Tuning a nanobody against acetaldehyde dehydrogenase

The target is a betaproteobacterial protein annotated as acetaldehyde dehydrogenase, possibly just one domain of it. The site is built mostly from loops, with some strand and helix residues alongside.

Target sequence: MVERVIPTPAAQALIDTLKKRHGPDLMFYQSHGCCDGSTPMCLKVGEMPLTPQDVRMGELAGVPFYAARAQYEYLQGGQVIIDAKPGGLGTFSLEDGENMHFAGTQRLWTDAESAWLQAHPLPGF

Starting nanobody: QLQLVESGGGLVQAGGSMRLSCAASRNIAGLAVGWHRQAPGKQRELVAKISNSVLDYADSVKGRFTISRDNTKNTVYLQMNSLKVEDTAVYYCAAALRPFNLMYWGQGTQVTVSS

Predicted starting complex, target first:
């Protein structure tokens, strides 16, 4: 019912472009960074093996979105909204080849959403 | 800290070949490694990367460039064949600790392709 991660229309469009260029087997990964708004990486499946400490938070345009456990715990207070903006950041992320970058923000859960999430925790939480 | 030092750049005629090398100061096994380039007046762009066992190339270099690495020598290579004037740029070696998105950069080496 409640989605922990969602894309903006701009992010949806960029993800569709990446699927056309690189094929459908993509993944997002949000590392635990030092700052809020860390950019998630978009990678081909296989580029970064997942560990038991990685959490599947949901999906963006059908592409699974993972986070390190510590980052998921940090992000639990709100919905993660992934936007797409012009300009590459000089990374190994796939959207860099499109001269674009993803950017994450959060909005606080409503009381109803928070109650639902507490009743439906992710596995292992 | 990780230091990356490029070598092998220079002047080459169109249609020629060149191999770039990037010596790392530490073990690079388990890192994503690759090459970016920046032509005059353009933004830096990814040329090629190795991430785990997955290779990725810019469309403009597919079939002409080959990235490889030798983990015993902590060295990354870029073999550039069938060079075009459009390949003229400063080429930067890069490495990233996964999953942190932290990039380490070399100083860059100039590649100039003359017609």

Every structure and every change in binding here is computed, not measured. Residues are numbered sequentially along each chain, without an antibody scheme. Each mutant is made from, and compared with, the best design so far, called the baseline.

At the start, binder residues including H36, L46, K49 and A94 gather around target F92. The binder's CDR2 loop meets target E47 and its neighbours, while CDR3 reaches across to target H32, M41 and M48.

The binder with A94G is predicted to outbind the starting design. This alanine at the base of CDR3 rests against target F92, which glycine only grazes. Binder W105 now meets F92 and binder R98 reaches target M41, although binder A32 and A96 ease off F92 and D56 loses its salt bridge to target K44. Removing the methyl may let the ring settle better. This mutant becomes the baseline.

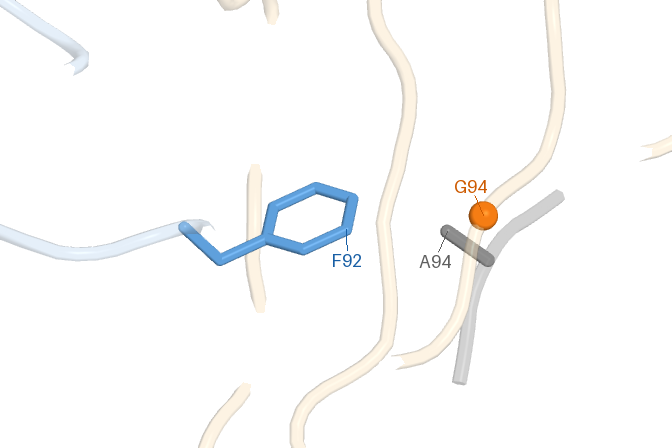
A94G beside target F92, with the old side chain gray, the new one orange and target residues blue. The close-ups each come from a single predicted structure, whose polar contacts are dashed; only those that persist from model to model count as bonds in the text.

If the binder takes on A96H and M103R, both in CDR3, its predicted engagement is enhanced. Histidine reaches where alanine cannot, lying against target M41 and T91 and hydrogen bonding to the T91 backbone. Arginine trades methionine's packing against target T91 and F92 for a hydrogen bond to the L89 backbone. This comparison alone cannot divide the credit, and both mutations join the baseline.

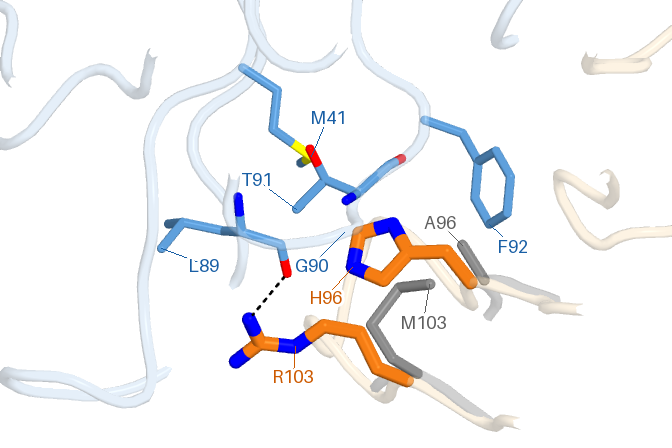
A96H and M103R with target M41, L89, G90, T91 and F92.

The mutant with V54I and R98I is classed as reducing predicted affinity. In CDR2, I54 adds contact with target K44 and G46. In CDR3, I98 keeps arginine's nonpolar contacts with target M41, L43 and M48, but loses the salt bridge to E47 and the hydrogen bonds to the T91 and F92 backbone. That polar loss probably outweighs any added packing. Neither mutation is kept.

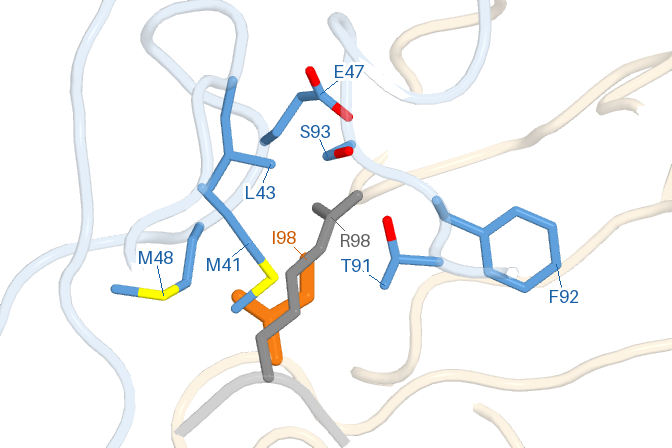
R98I among target M41, L43, E47, M48, T91 and F92.

With V33P and S51D in place, predicted binding falls sharply. The complex cannot be modelled reliably, so only the old contacts offer clues. Binder S51 hydrogen bonds to the side chain and backbone of target E47, where aspartate would bring like charges together. Binder V33 hardly meets the target, but proline could distort the nanobody's backbone. Either could be responsible, and the baseline stands.

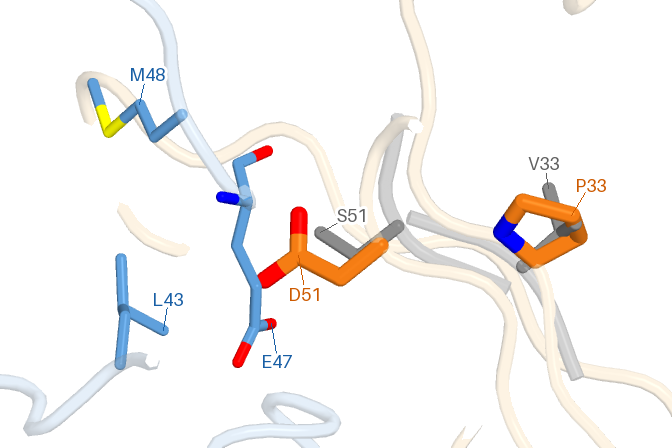
V33P and S51D laid onto the baseline's pose, near target L43, E47 and M48.

The binder with K49W and R103M is predicted to underperform the baseline by a wide margin, again without a trustworthy placement. In the baseline, CDR2's K49 forms a salt bridge with target E47, lies along F92 and hydrogen bonds to its backbone. A bulky, neutral tryptophan seems a poor substitute. Methionine also cannot make R103's hydrogen bond to target L89, so this pair alone leaves the cause open.

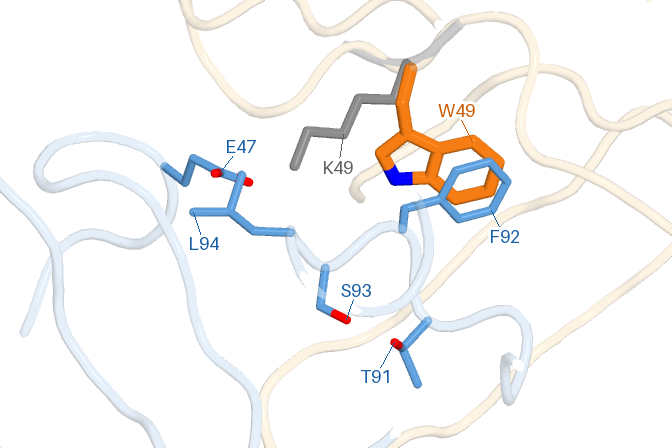
K49W laid onto the baseline's pose, with target E47, T91, F92, S93 and L94.

If the binder takes on G94F, its engagement is expected to be severely impaired. The new ring does touch target F92, as binder H96 and R103 now do. However, the binder's framework loses contacts: L46 leaves target F92 and G97, and H36 loses its hydrogen bond to target D96. The added bulk seems to push F92 out of its seat, so G94 stays.

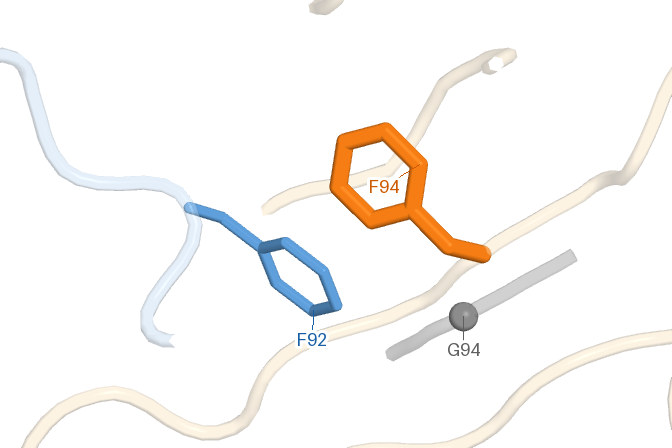
G94F next to target F92.

The mutant with H96Q and R103K is predicted to be affinity-reducing. Glutamine still touches target T91, but lacks histidine's contact with M41 and its hydrogen bond to the T91 backbone. Lysine preserves the bond to target L89 and adds contact with G90. The lost histidine is therefore the likelier cause, though the mutations are not separated. Both are dropped.

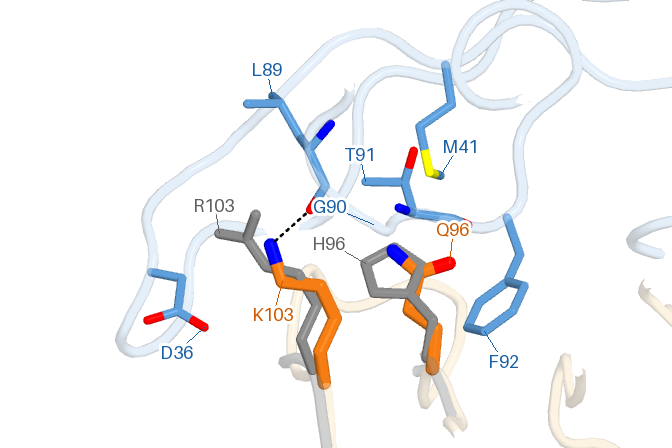
H96Q and R103K with target M41, L89, G90, T91 and F92.

With N101T and R103H in place, computed binding drops steeply. The contacts explain little of this. In CDR3, T101 retains the hydrogen bond to the target's G37 backbone, H103 retains the one to L89, and both add packing. Binder R98 does slip off target M41, which may contribute. The baseline is unchanged.

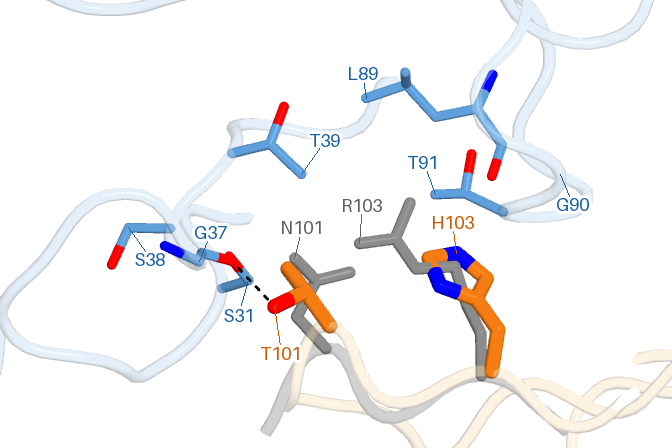
N101T and R103H near target G37, S38, T39, L89, G90 and T91.

The binder with R103M alone roughly matches the baseline in predicted binding. Methionine gives up the bond to target L89 and regains packing against T91 and F92, while some framework contacts rearrange. R103 stays, but the tie clarifies earlier pairs: A96H probably supplies the gain seen with M103R, and K49W probably causes the loss seen with R103M.

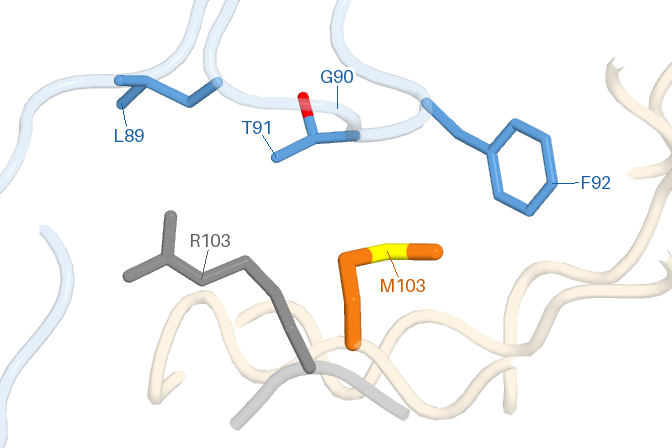
R103M beside target L89, G90, T91 and F92.

If the binder takes on V33A, its engagement is expected to be preserved. Valine and alanine alike only brush target F92 from this CDR1 position, so trimming the side chain plausibly costs little. Elsewhere, binder N101 gains contact with target T39, and binder S51 loses its bond to the target's E47 side chain. The baseline keeps valine.

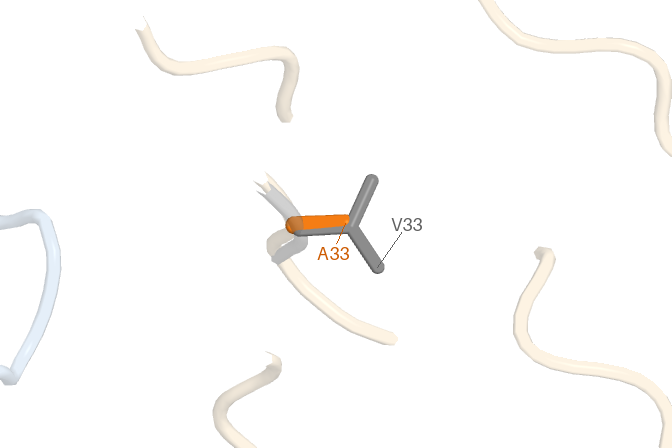
V33A, with no target residue close enough to be drawn.

The mutant with R98K and R103S is classed as greatly reducing predicted affinity. Lysine keeps the positive charge and still reaches target M41, L43 and the T91 backbone, yet loses M48, the E47 salt bridge and the F92 backbone bond. S103 bonds to the target backbone at G90 instead of L89. Serine may share the blame, but charge alone appears not to replace arginine's long reach and forked tip. Neither is kept.

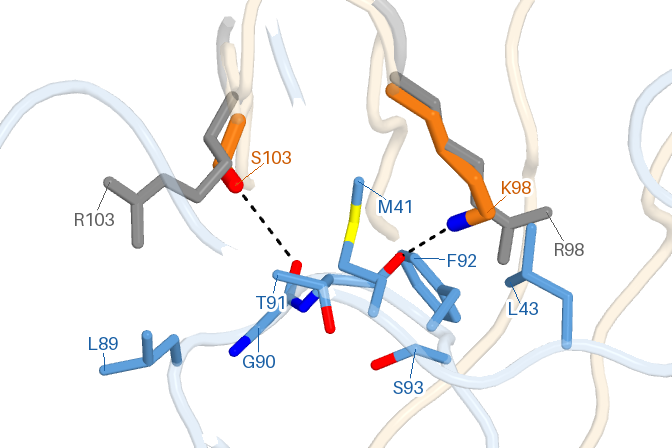
R98K and R103S with target M41, L43, L89, G90, T91 and F92.

With S51N and R98V in place, predicted binding falls. Asparagine reproduces serine's hydrogen bonds to target E47. Valine still touches target M41 and M48, but gives up L43 and all of arginine's polar contacts, and binder N101 lets go of target G37. The contacts point toward R98V as the cause, and the baseline holds.

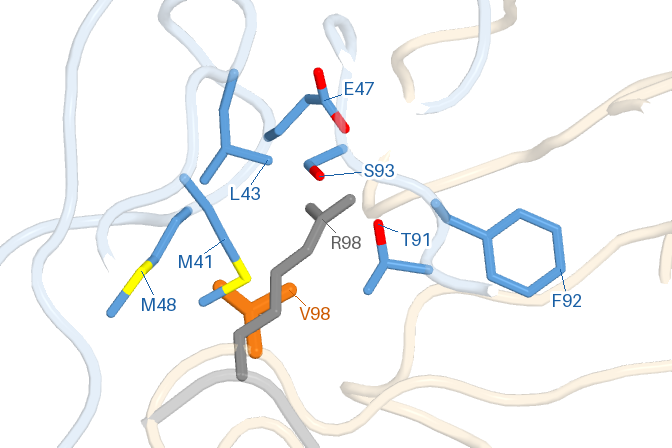
R98V among target M41, L43, E47, M48, T91 and F92.

The binder with N52H and R98V is predicted to fall far short of the baseline. Valine sheds the same contacts as before. In CDR2, H52 moves asparagine's backbone hydrogen bond from target G46 to E47 and no longer packs against E47, while binder S51 loses its bond to that side chain. Disturbing several partners of E47 together may explain the larger drop. Both mutations are discarded.

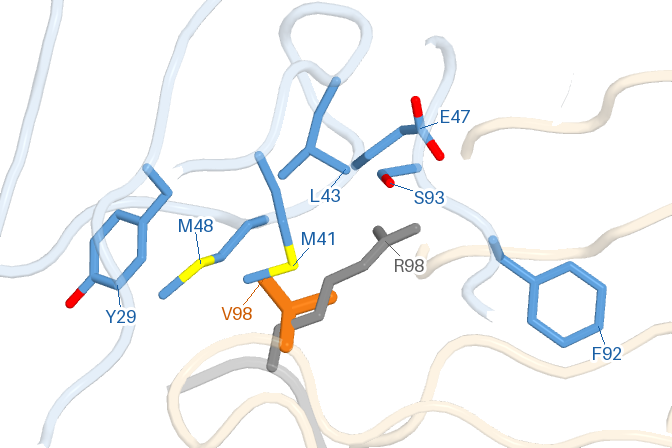
R98V with target Y29, M41, L43, E47, M48 and F92.

If the binder takes on G94A and R98Q, its modelled engagement is badly impaired. The restored methyl meets target F92 and binder W105 loses that ring, reversing the earlier shift. Glutamine holds target M41 and the T91 backbone, but not L43, M48, E47 or the F92 backbone. Both mutations plausibly contribute, and neither is carried forward.

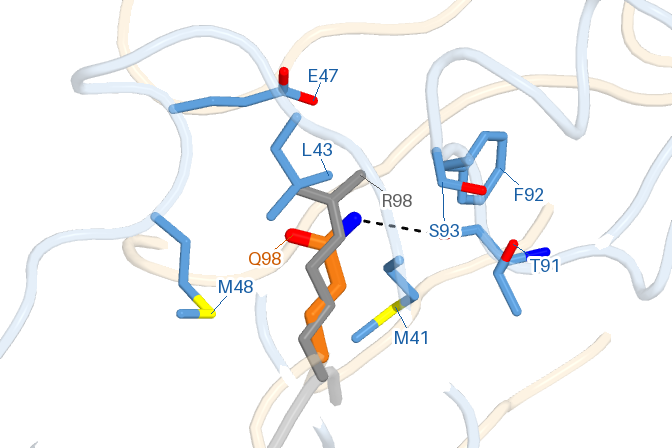
R98Q among target M41, L43, E47, M48, T91 and F92.

The N101Q mutant is predicted to be affinity-reducing. The longer amide leaves the target's G37 backbone, hydrogen bonds to S31 and the T39 backbone, and leans on S38 and T39. Binder R98 meanwhile loses its bond to target T91. The contacts give no clear reason for the decline, a reminder that a busier interface need not be a better one. N101 stays.

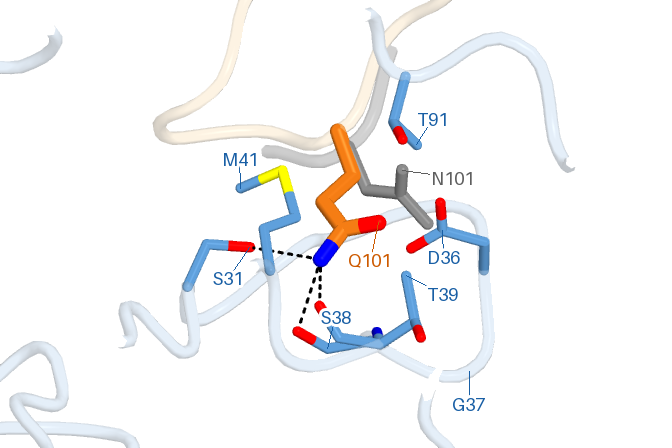
N101Q near target S31, G37, S38, T39 and T91.

With G34N, K49F and D56S in place, predicted binding falls a long way, and no dependable complex emerges. In the baseline, binder G34 only skims target F92, and D56 skims target H22 and L94. Phenylalanine cannot supply lysine's salt bridge to target E47 or its bond to the F92 backbone. That makes K49F a natural suspect, though N34 could also crowd F92. All are dropped.

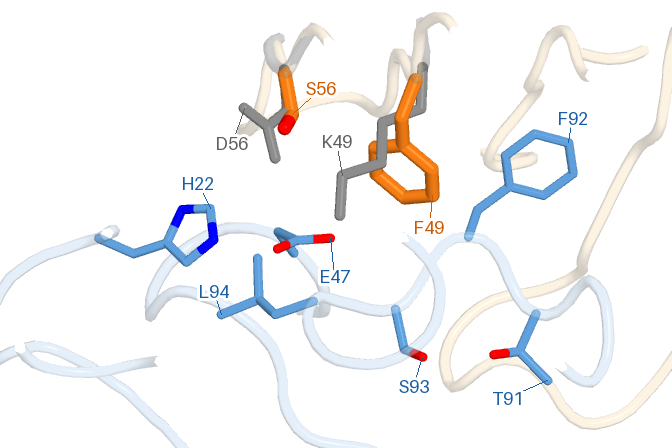
K49F and D56S laid onto the baseline's pose, with target H22, E47, F92 and L94.

The binder with V33A, V54I and L97D is predicted to outbind the baseline. I54 keeps valine's contact with target E47 and extends to K44. A33 remains marginal, neither leucine nor aspartate at CDR3 position 97 holds a steady target contact, and binder R98 loses its bond to target T91. Since V33A alone is about neutral, isoleucine's packing or an indirect effect of D97 is the likelier source, but neither is isolated. All three are kept.

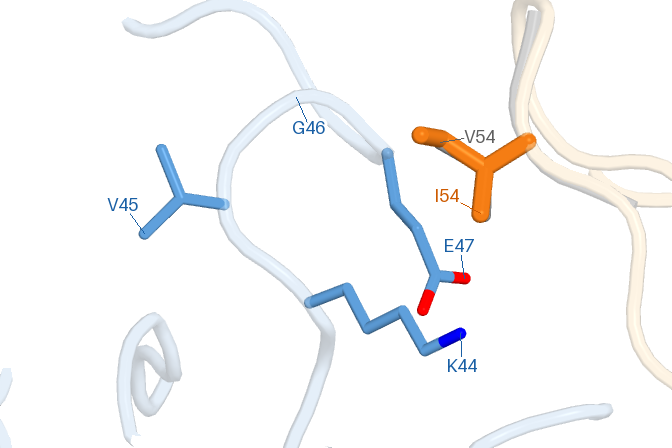
V54I beside target K44, V45, G46 and E47.

That mutant is the best design overall. It carries V33A, V54I, A94G, A96H, L97D and M103R, and is predicted to bind far better than the starting nanobody.

Final sequence: QLQLVESGGGLVQAGGSMRLSCAASRNIAGLAAGWHRQAPGKQRELVAKISNSILDYADSVKGRFTISRDNTKNTVYLQMNSLKVEDTAVYYCGAHDRPFNLRYWGQGTQVTVSS

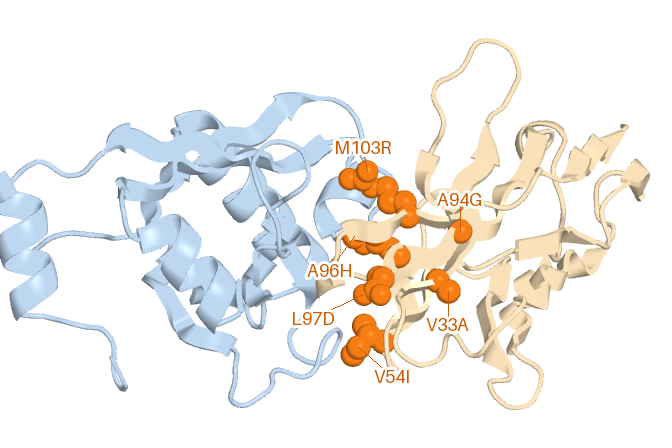
The whole final complex, with the target pale blue, the binder pale orange and side chains that differ from the start as orange spheres.

The predictions favor a binder that cradles target F92 and surrounds target E47 with polar partners. Binder H36, L46, K49 and W105 line the ring, and glycine at 94 appears to leave it room. K49 and R98 each link the E47 side chain to the F92 backbone, with R98 also covering target M41, L43 and M48. Small, neutral hydrogen-bonding residues at binder 51 and 52 hold the target's G46 and E47.

Around that core, the predictions favor histidine at binder 96, against target M41 and T91, and asparagine at 101, against the target's G37 backbone. Binder position 103 accepts arginine or methionine, 33 accepts valine or alanine, and isoleucine at 54 and aspartate at 97 are compatible with the best result. The clearest things to avoid are bulk at 94 and a longer amide at 101. Every mutant replacing K49 or R98 also loses predicted binding, though always alongside other mutations, as does the one pairing proline at 33 with an acid at 51.